# Designing a minibinder against the glutamine synthetase repressor

A phenylalanine in a loop is the only aromatic residue at this target site, among aliphatic, polar and charged neighbors. The target is the glutamine synthetase repressor from Bacillota, a MerR family transcriptional regulator, and the sequence shown may be one domain of it. The binder has 77 residues and meets the target mainly through its N-terminal loop and first two helices. All structures and effects below are computed predictions, plausible but not confirmed by measurement.

Target sequence: MNHDIPDHMATFPISVVKDLTKLSGRQIRYYEEQGLISPVRNEGNRRMFSLHDIDRLKQIKKLIDQGINIAGIKAMLKD

Starting binder: SEENDKLSEEEYENIANILVYLIPRVKDPALLQIFKEIGEVLERILKRMRPTPRVKRVLAKVQEIIATLGAILKAMQ

Backbone model:
């Protein structure tokens, strides 16, 4: 990945992320609770997502579609 | 509630401006494709909002972003 790009800059709201990833708000909050993504809160107390968060959620969506459960997802994506 | 998910017209404009900033700085076609998809989401959202002058201006900017990324990605094939 090009290091000149601030891919950890939290810019995108949940409304964009839901449409982009095909995940529900409930699913996204669940994955945050599981430590798989780390969105930050803006001044209005809204979750803001980075490109890294989005990439992670797209990977999670792919794994769910393959039938992999949460334990498997955590094993494959956790550092 | 869904009202907690709403952003202001200015906030949507800021997201579009960030995409404009990032496009010339990104060489990875996979990441450029993600930017295009984000633009398409913004377009759908903005089309459902009241068409104030700012909404119309931001929508036009987003449509230009989508077209630009489409051309860049096609040129990389």
């Amino acid at each position: 990945m090009n290091h000149d790009i601030p891919d950890h800059m939290a810019t995108f709201p949940i409304s964009v992320v839901k449409d982009l990833t095909k995940l529900s708000g409930r699913q996204i909050r669940y994955y945050e609770e599981q430590g798989l993504i780390s969105p930050v809160r803006n001044e209005g107390n809204r979750r803001m997502f980075s490109l890294h968060d989005i990439d992670r959620l797209k990977q999670i969506k792919k794994l769910i579609d393959q039938g992999i459960n949460i334990a498997g997802i955590k094993a494959m994506l956790k550092d | 509630s869904e009202e907690n998910d709403k952003l202001s017209e200015e906030e949507y404009e800021n997201i579009a401006n960030i995409l404009v900033y990032l496009i010339p700085r990104v060489k990875d076609p996979a990441l450029l494709q993600i930017f295009k998809e984000i633009g398409e989401v913004l377009e759908r959202i903005l089309k459902r909002m009241r068409p104030t002058p700012r909404v119309k201006r931001v929508l036009a900017k987003v449509q230009e972003i989508i077209a630009t990324l489409g051309a860049i990605l096609k040129a990389m094939q």

Each step makes one change to the working design, the best binder so far, and is compared with it.

1. What happens with Asp5Tyr, in the binder's N-terminal loop? The predicted effect is positive, and the change is carried forward. Aspartate lies against target Ile14 and forms a salt bridge with Lys18, whereas tyrosine rests on Arg46. The pose shifts: binder Lys6 and Leu7 let go of target Arg46, while binder Glu2 gains contacts with Arg46 and Arg47. The benefit may come from this rearrangement as much as from the ring.

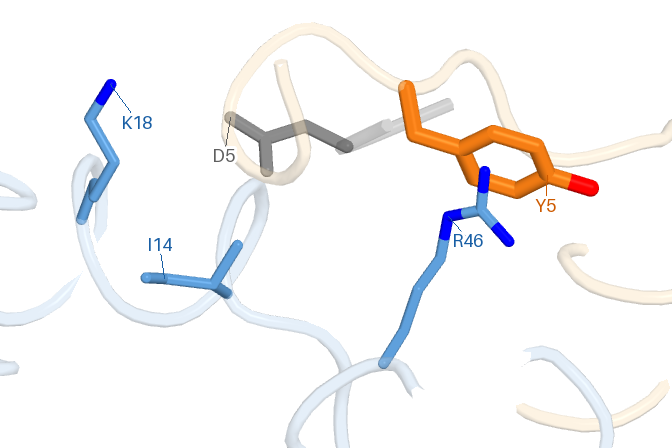
Asp5Tyr is shown with the old side chain in gray, the new one in orange, and target Ile14, Lys18 and Arg46 in blue. Dashes in these pictures mark polar contacts in a single prediction; the text follows the consensus of the predictions, so the two can differ.

2. How does Val41Ile, in the second helix, compare? It ranks lower, so valine stays. Both side chains touch target Val16, Asp19 and Leu20. The extra carbon finds no new partner and may crowd a snug fit, which contacts gained elsewhere with target Ile5 and Pro6 do not offset.

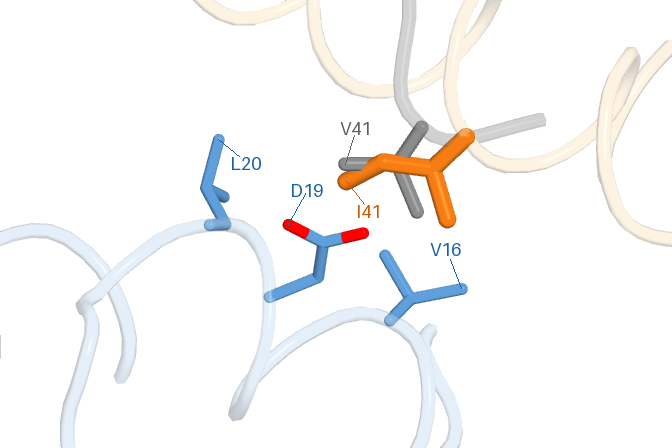
Val41Ile is shown with target Val16, Asp19 and Leu20.

3. What does Ile34Ser do, earlier in that helix? It is predicted to destabilize the complex greatly and is dropped. Isoleucine leans against target Lys58, but with serine the binder cannot be placed reliably. A small polar group is probably a poor partner for the lysine's hydrocarbon stem.

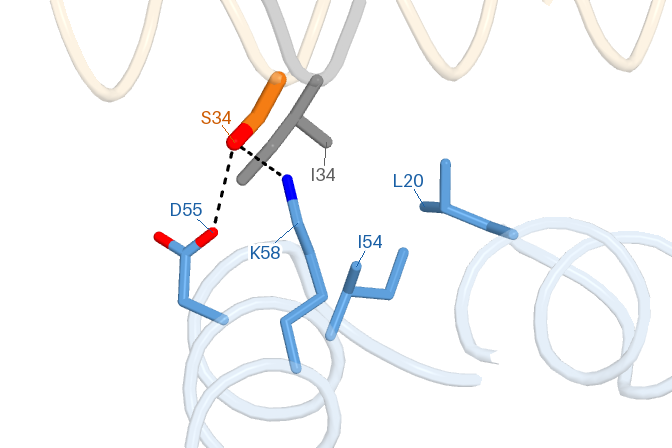
Ile34Ser appears with target Leu20, Ile54, Asp55 and Lys58.

4. What comes of enlarging the loop's ring with Tyr5Trp? This is expected to reduce affinity, and tyrosine is kept. Tryptophan still lies on target Arg46, but binder Glu2 no longer does. The bulkier ring may get in the glutamate's way.

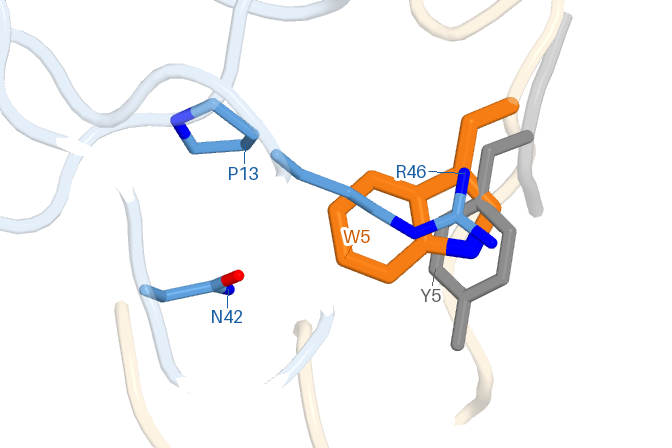
Tyr5Trp is drawn with target Pro13, Asn42 and Arg46.

5. How does Ile15Trp, in the first helix, fare? Its predicted effect is negative, so isoleucine remains. Isoleucine covers target Phe12 and Pro13, while tryptophan touches Thr11 and Phe12. The large, flat ring seems to fit this loop less well, giving up the proline.

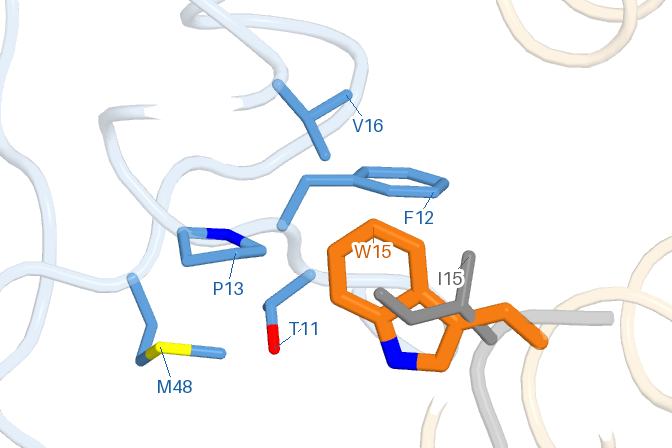
Ile15Trp is shown with target Thr11, Phe12, Pro13, Val16 and Met48.

6. What if Tyr5Arg puts a positive charge in the loop? The ranking is about the same, and the working design keeps tyrosine. Ring contact with target Arg46 gives way to a hydrogen bond from the binder's backbone, and binder Val26 reaches target Ile5. These gains may balance the cost of bringing two arginines together.

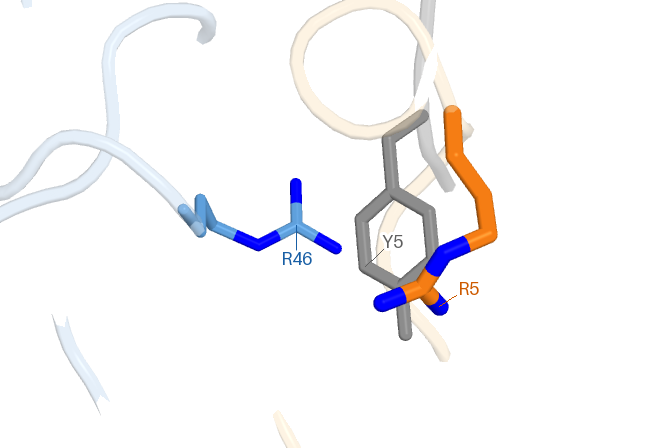
Tyr5Arg appears with target Arg46.

7. What is the effect of Glu2Phe, near the binder's N-terminus? It is predicted to weaken binding and is set aside. Glutamate lies along target Arg46 and Arg47, pairing with the charge of Arg47 and hydrogen bonding to its backbone. A phenyl ring can make neither polar interaction, and it finds no lasting contact.

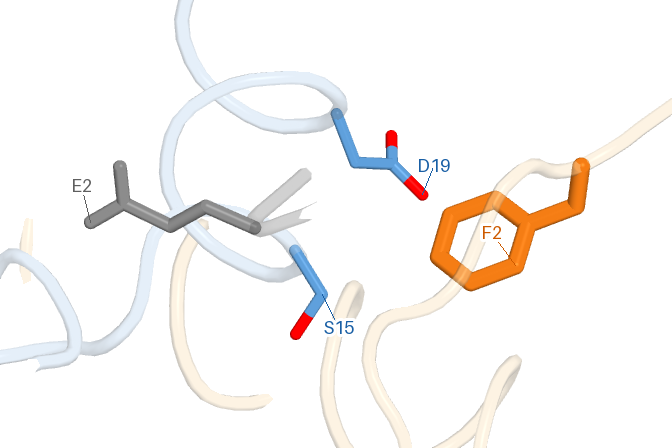
Glu2Phe is shown with target Ser15 and Asp19, with the old binder laid onto the new pose.

8. How does the neighboring change Glu3Leu turn out? It ranks much lower, so glutamate stays. Salt bridges to target Lys18 and Arg29 disappear, and leucine settles on no target residue. Binder Glu2 also loses its close fit against target Arg46 and Arg47 and its hydrogen bond, suggesting that Glu3 helps position the loop.

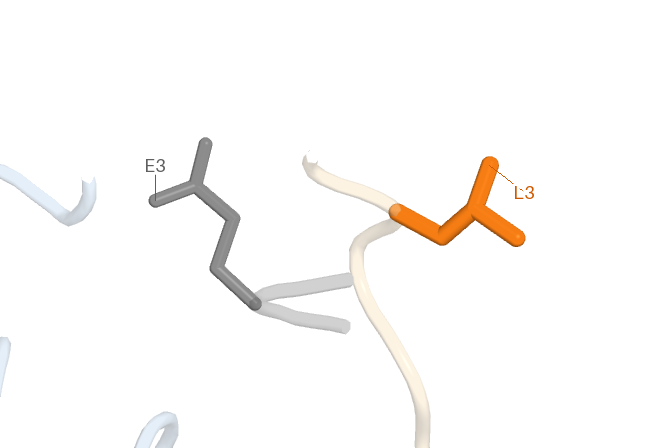
Glu3Leu is shown with the old binder laid onto the new pose and no target residue near enough to draw.

9. What does Ile34Tyr do in the second helix? The predicted effect is strongly negative, and the change is dropped. Isoleucine touches target Lys58, while the tyrosine variant has no dependable arrangement on the target. Taken with serine, this suggests that the position needs a nonpolar side chain of moderate size.

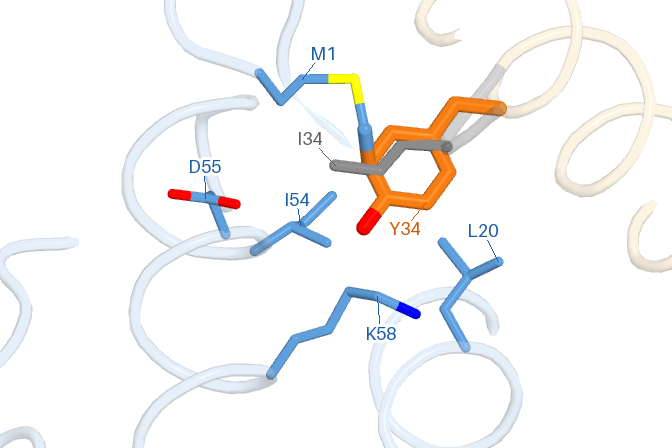
Ile34Tyr is drawn with target Met1, Leu20, Ile54, Asp55 and Lys58.

10. What follows from Glu37Leu, a turn further along? It is expected to reduce affinity, so glutamate is retained. Both residues touch target Leu20, but only glutamate forms a salt bridge with Lys58. Losing that pair without gaining a partner is the likely cost.

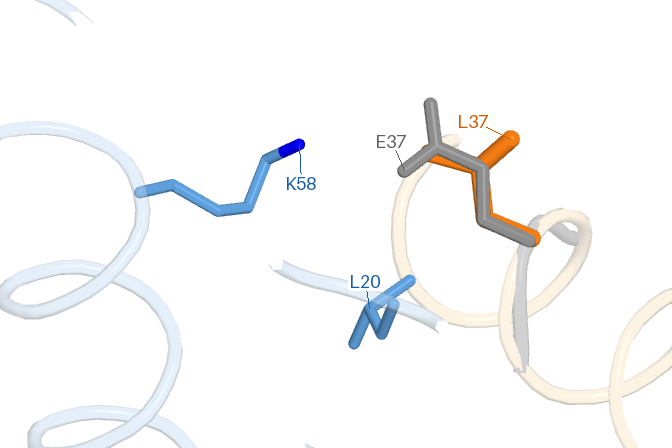
Glu37Leu appears with target Leu20 and Lys58.

11. How does the design respond to Ile15Pro? The change is predicted to destabilize the complex severely and is discarded. Isoleucine sits against target Phe12 and Pro13, but with proline the binder's placement becomes uncertain. Proline lacks the backbone hydrogen bond donor that a helix uses, so it may distort the first helix.

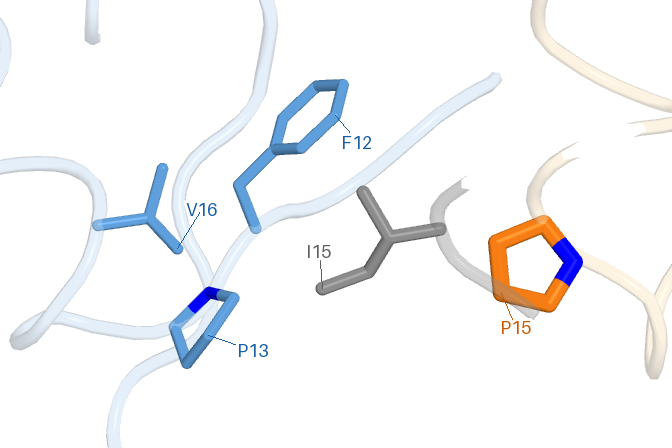
Ile15Pro is laid onto the earlier design's pose, with target Phe12, Pro13 and Val16.

12. What about Ile18Thr, also in the first helix? It is predicted to strengthen binding and joins the working design. Isoleucine presses against target Ala10, which threonine only grazes. Elsewhere, binder Glu3, Val26 and Leu31 gain contact with target Gly25, Ile5 and Met1, respectively. The smaller side chain may let other parts of the binder settle closer.

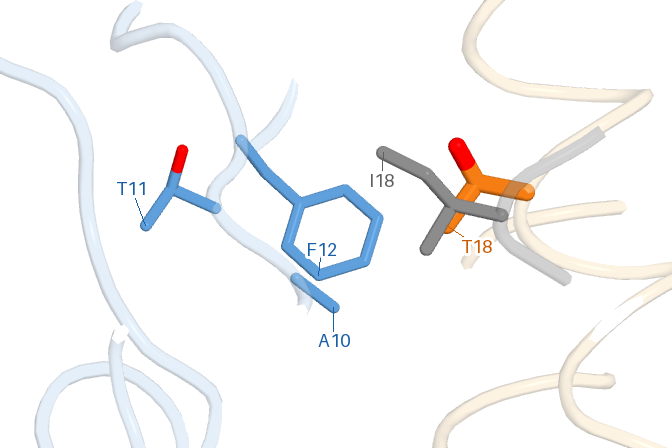
Ile18Thr is shown with target Ala10, Thr11 and Phe12.

13. Where does the loop change Glu2Ile rank? It ranks lower, and glutamate stays. Isoleucine keeps none of the glutamate's contacts with target Arg46 and Arg47. Elsewhere the binder gains target Met9 but loses Met1, Asn2 and Gly25. As with phenylalanine, a hydrophobic group appears ill suited to this basic strand.

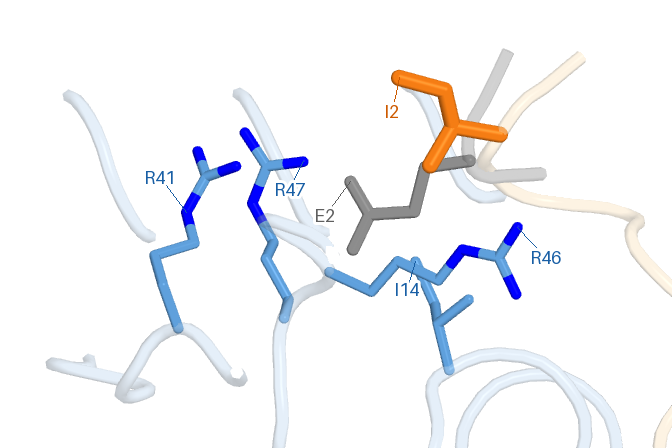
Glu2Ile is drawn with target Ile14, Arg41, Arg46 and Arg47.

14. What happens with Ile45Gln, in the second helix? It is expected to enhance affinity greatly and is carried forward. Isoleucine has no consistent partner on the target, whereas glutamine hydrogen bonds to target Asp19 and the backbone of Ser15. Its amide can both donate and accept hydrogen bonds, which probably suits this polar stretch of the target's helix.

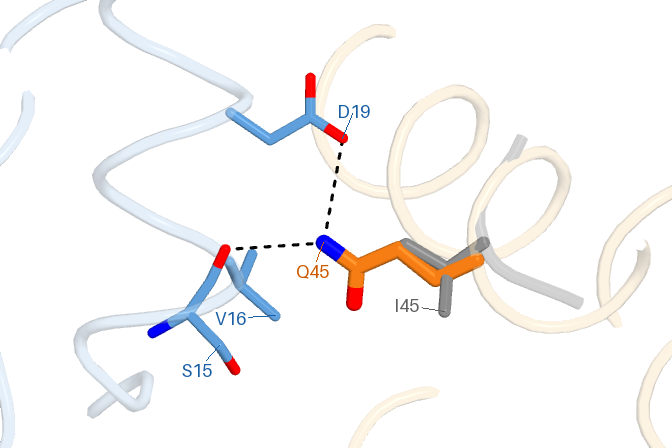
Ile45Gln appears with target Ser15, Val16 and Asp19.

15. How does Ile34Val compare? The predicted effect is neutral, so isoleucine remains. Valine preserves the contact with target Lys58 despite being a carbon smaller. Set beside serine and tyrosine, it supports the idea that a compact, branched hydrocarbon is what matters here.

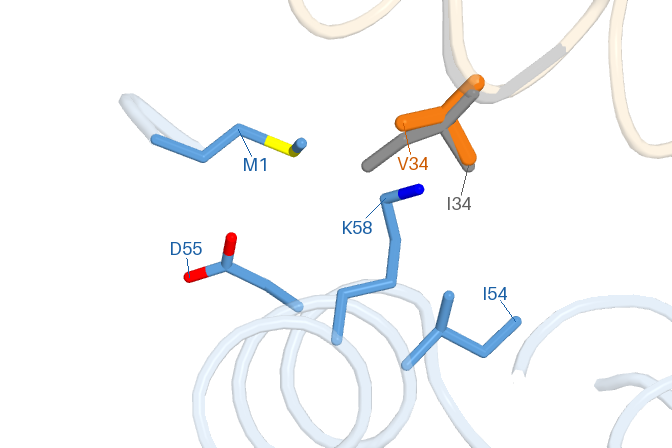
Ile34Val is shown with target Met1, Ile54, Asp55 and Lys58.

16. What does Ile15Leu do? Predicted binding is essentially unchanged, and the change is not adopted. Leucine covers target Phe12 and Pro13 just as isoleucine does. Size and aliphatic character seem to count for more than where the side chain branches.

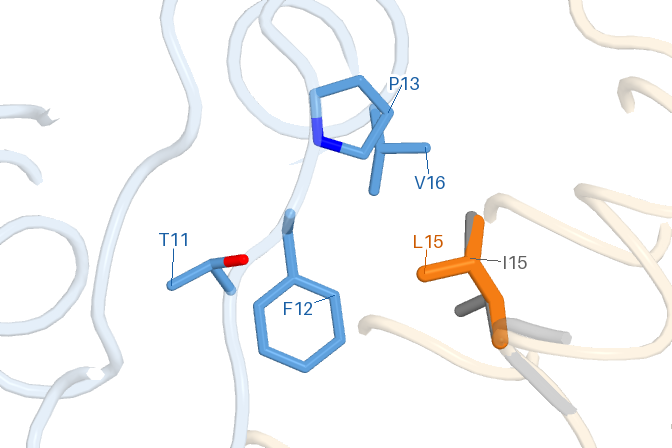
Ile15Leu is drawn with target Thr11, Phe12, Pro13 and Val16.

17. What comes of Gln45Arg? It is predicted to weaken binding sharply, so glutamine stays. Arginine keeps the hydrogen bond to the backbone of target Ser15, adds further contact with that serine, and forms a salt bridge with Asp19 where glutamine makes a hydrogen bond. However, binder Arg44 loses its own bridge to Asp19, and distant contacts shift. The adjacent arginines may compete for one carboxylate, though the contacts do not fully explain so large a drop.

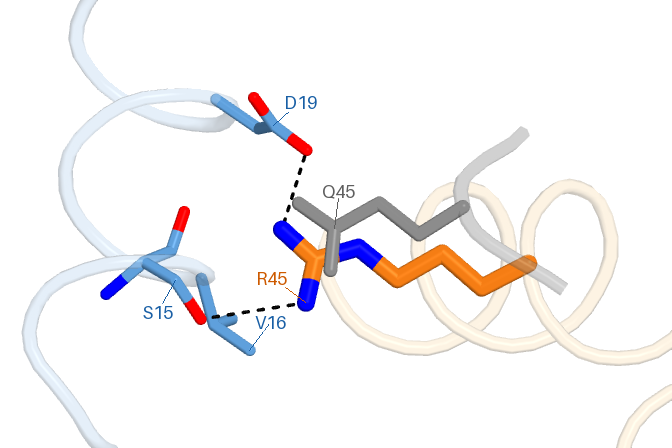
Gln45Arg appears with target Ser15, Val16 and Asp19.

18. How does Tyr5Arg fare now that the binder carries Thr18 and Gln45? It again ranks about level, and tyrosine is kept. Arginine lies against target Arg46, as tyrosine does, but brings a like charge, and binder Glu11 loses its salt bridge to Arg46. New contacts from the binder's loop to target Ile14 and Lys18 may compensate.

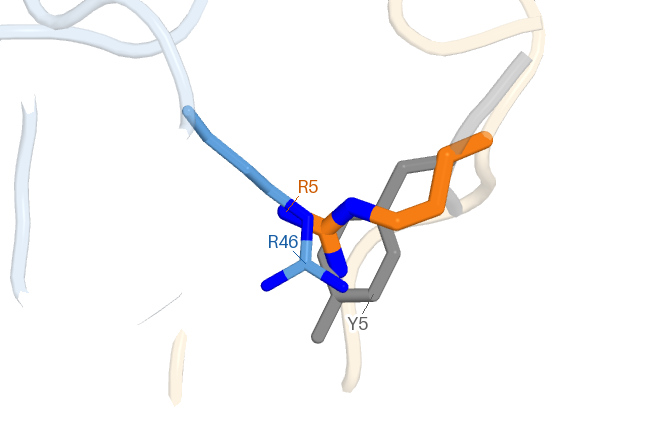
Tyr5Arg is shown with target Arg46.

The best design overall carries Asp5Tyr, Ile18Thr and Ile45Gln. It ranks far higher than the start, and its interface is predicted with confidence.

Final binder: SEENYKLSEEEYENIANTLVYLIPRVKDPALLQIFKEIGEVLERQLKRMRPTPRVKRVLAKVQEIIATLGAILKAMQ

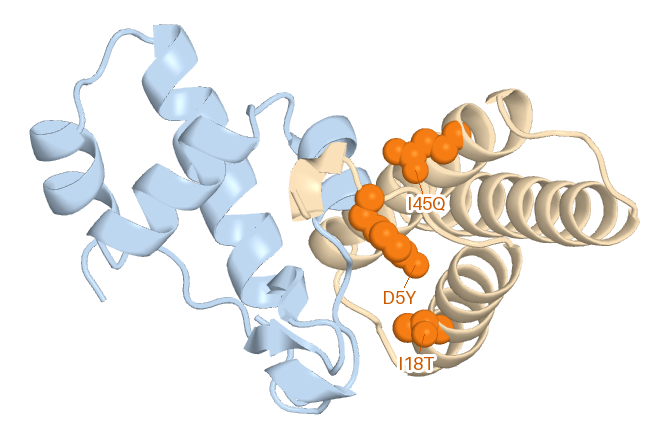
The final complex is shown with the target in pale blue, the binder in pale orange, and the side chains that differ from the start as orange spheres.

Against this target, the predictions favor a center of moderately sized aliphatic side chains. Binder position 15 takes isoleucine or leucine over target Phe12 and Pro13, and position 34 takes isoleucine or valine beside target Lys58. Valine is preferred to isoleucine at 41, as is threonine at 18. Binder Phe35 and Ile38 add nonpolar contact with target Leu51, Phe12 and Leu20, although no step tests them.

Around that center, the predictions favor matched polar groups. Glutamates at binder positions 2, 3 and 37 suit the target's basic surroundings, with Glu2 paired to target Arg41 and Arg47, and Glu37 to Lys58. Tyrosine at binder position 5 suits target Arg46, and arginine does about as well. Glutamine at 45 gives the largest predicted gain, engaging target Ser15 and Asp19 while binder Arg44 keeps its salt bridge.

The predictions argue against hydrophobic replacements for those glutamates, tryptophan at 5 or 15, proline at 15, serine or tyrosine at 34, and arginine at 45, even though that arginine makes extra contact with the target.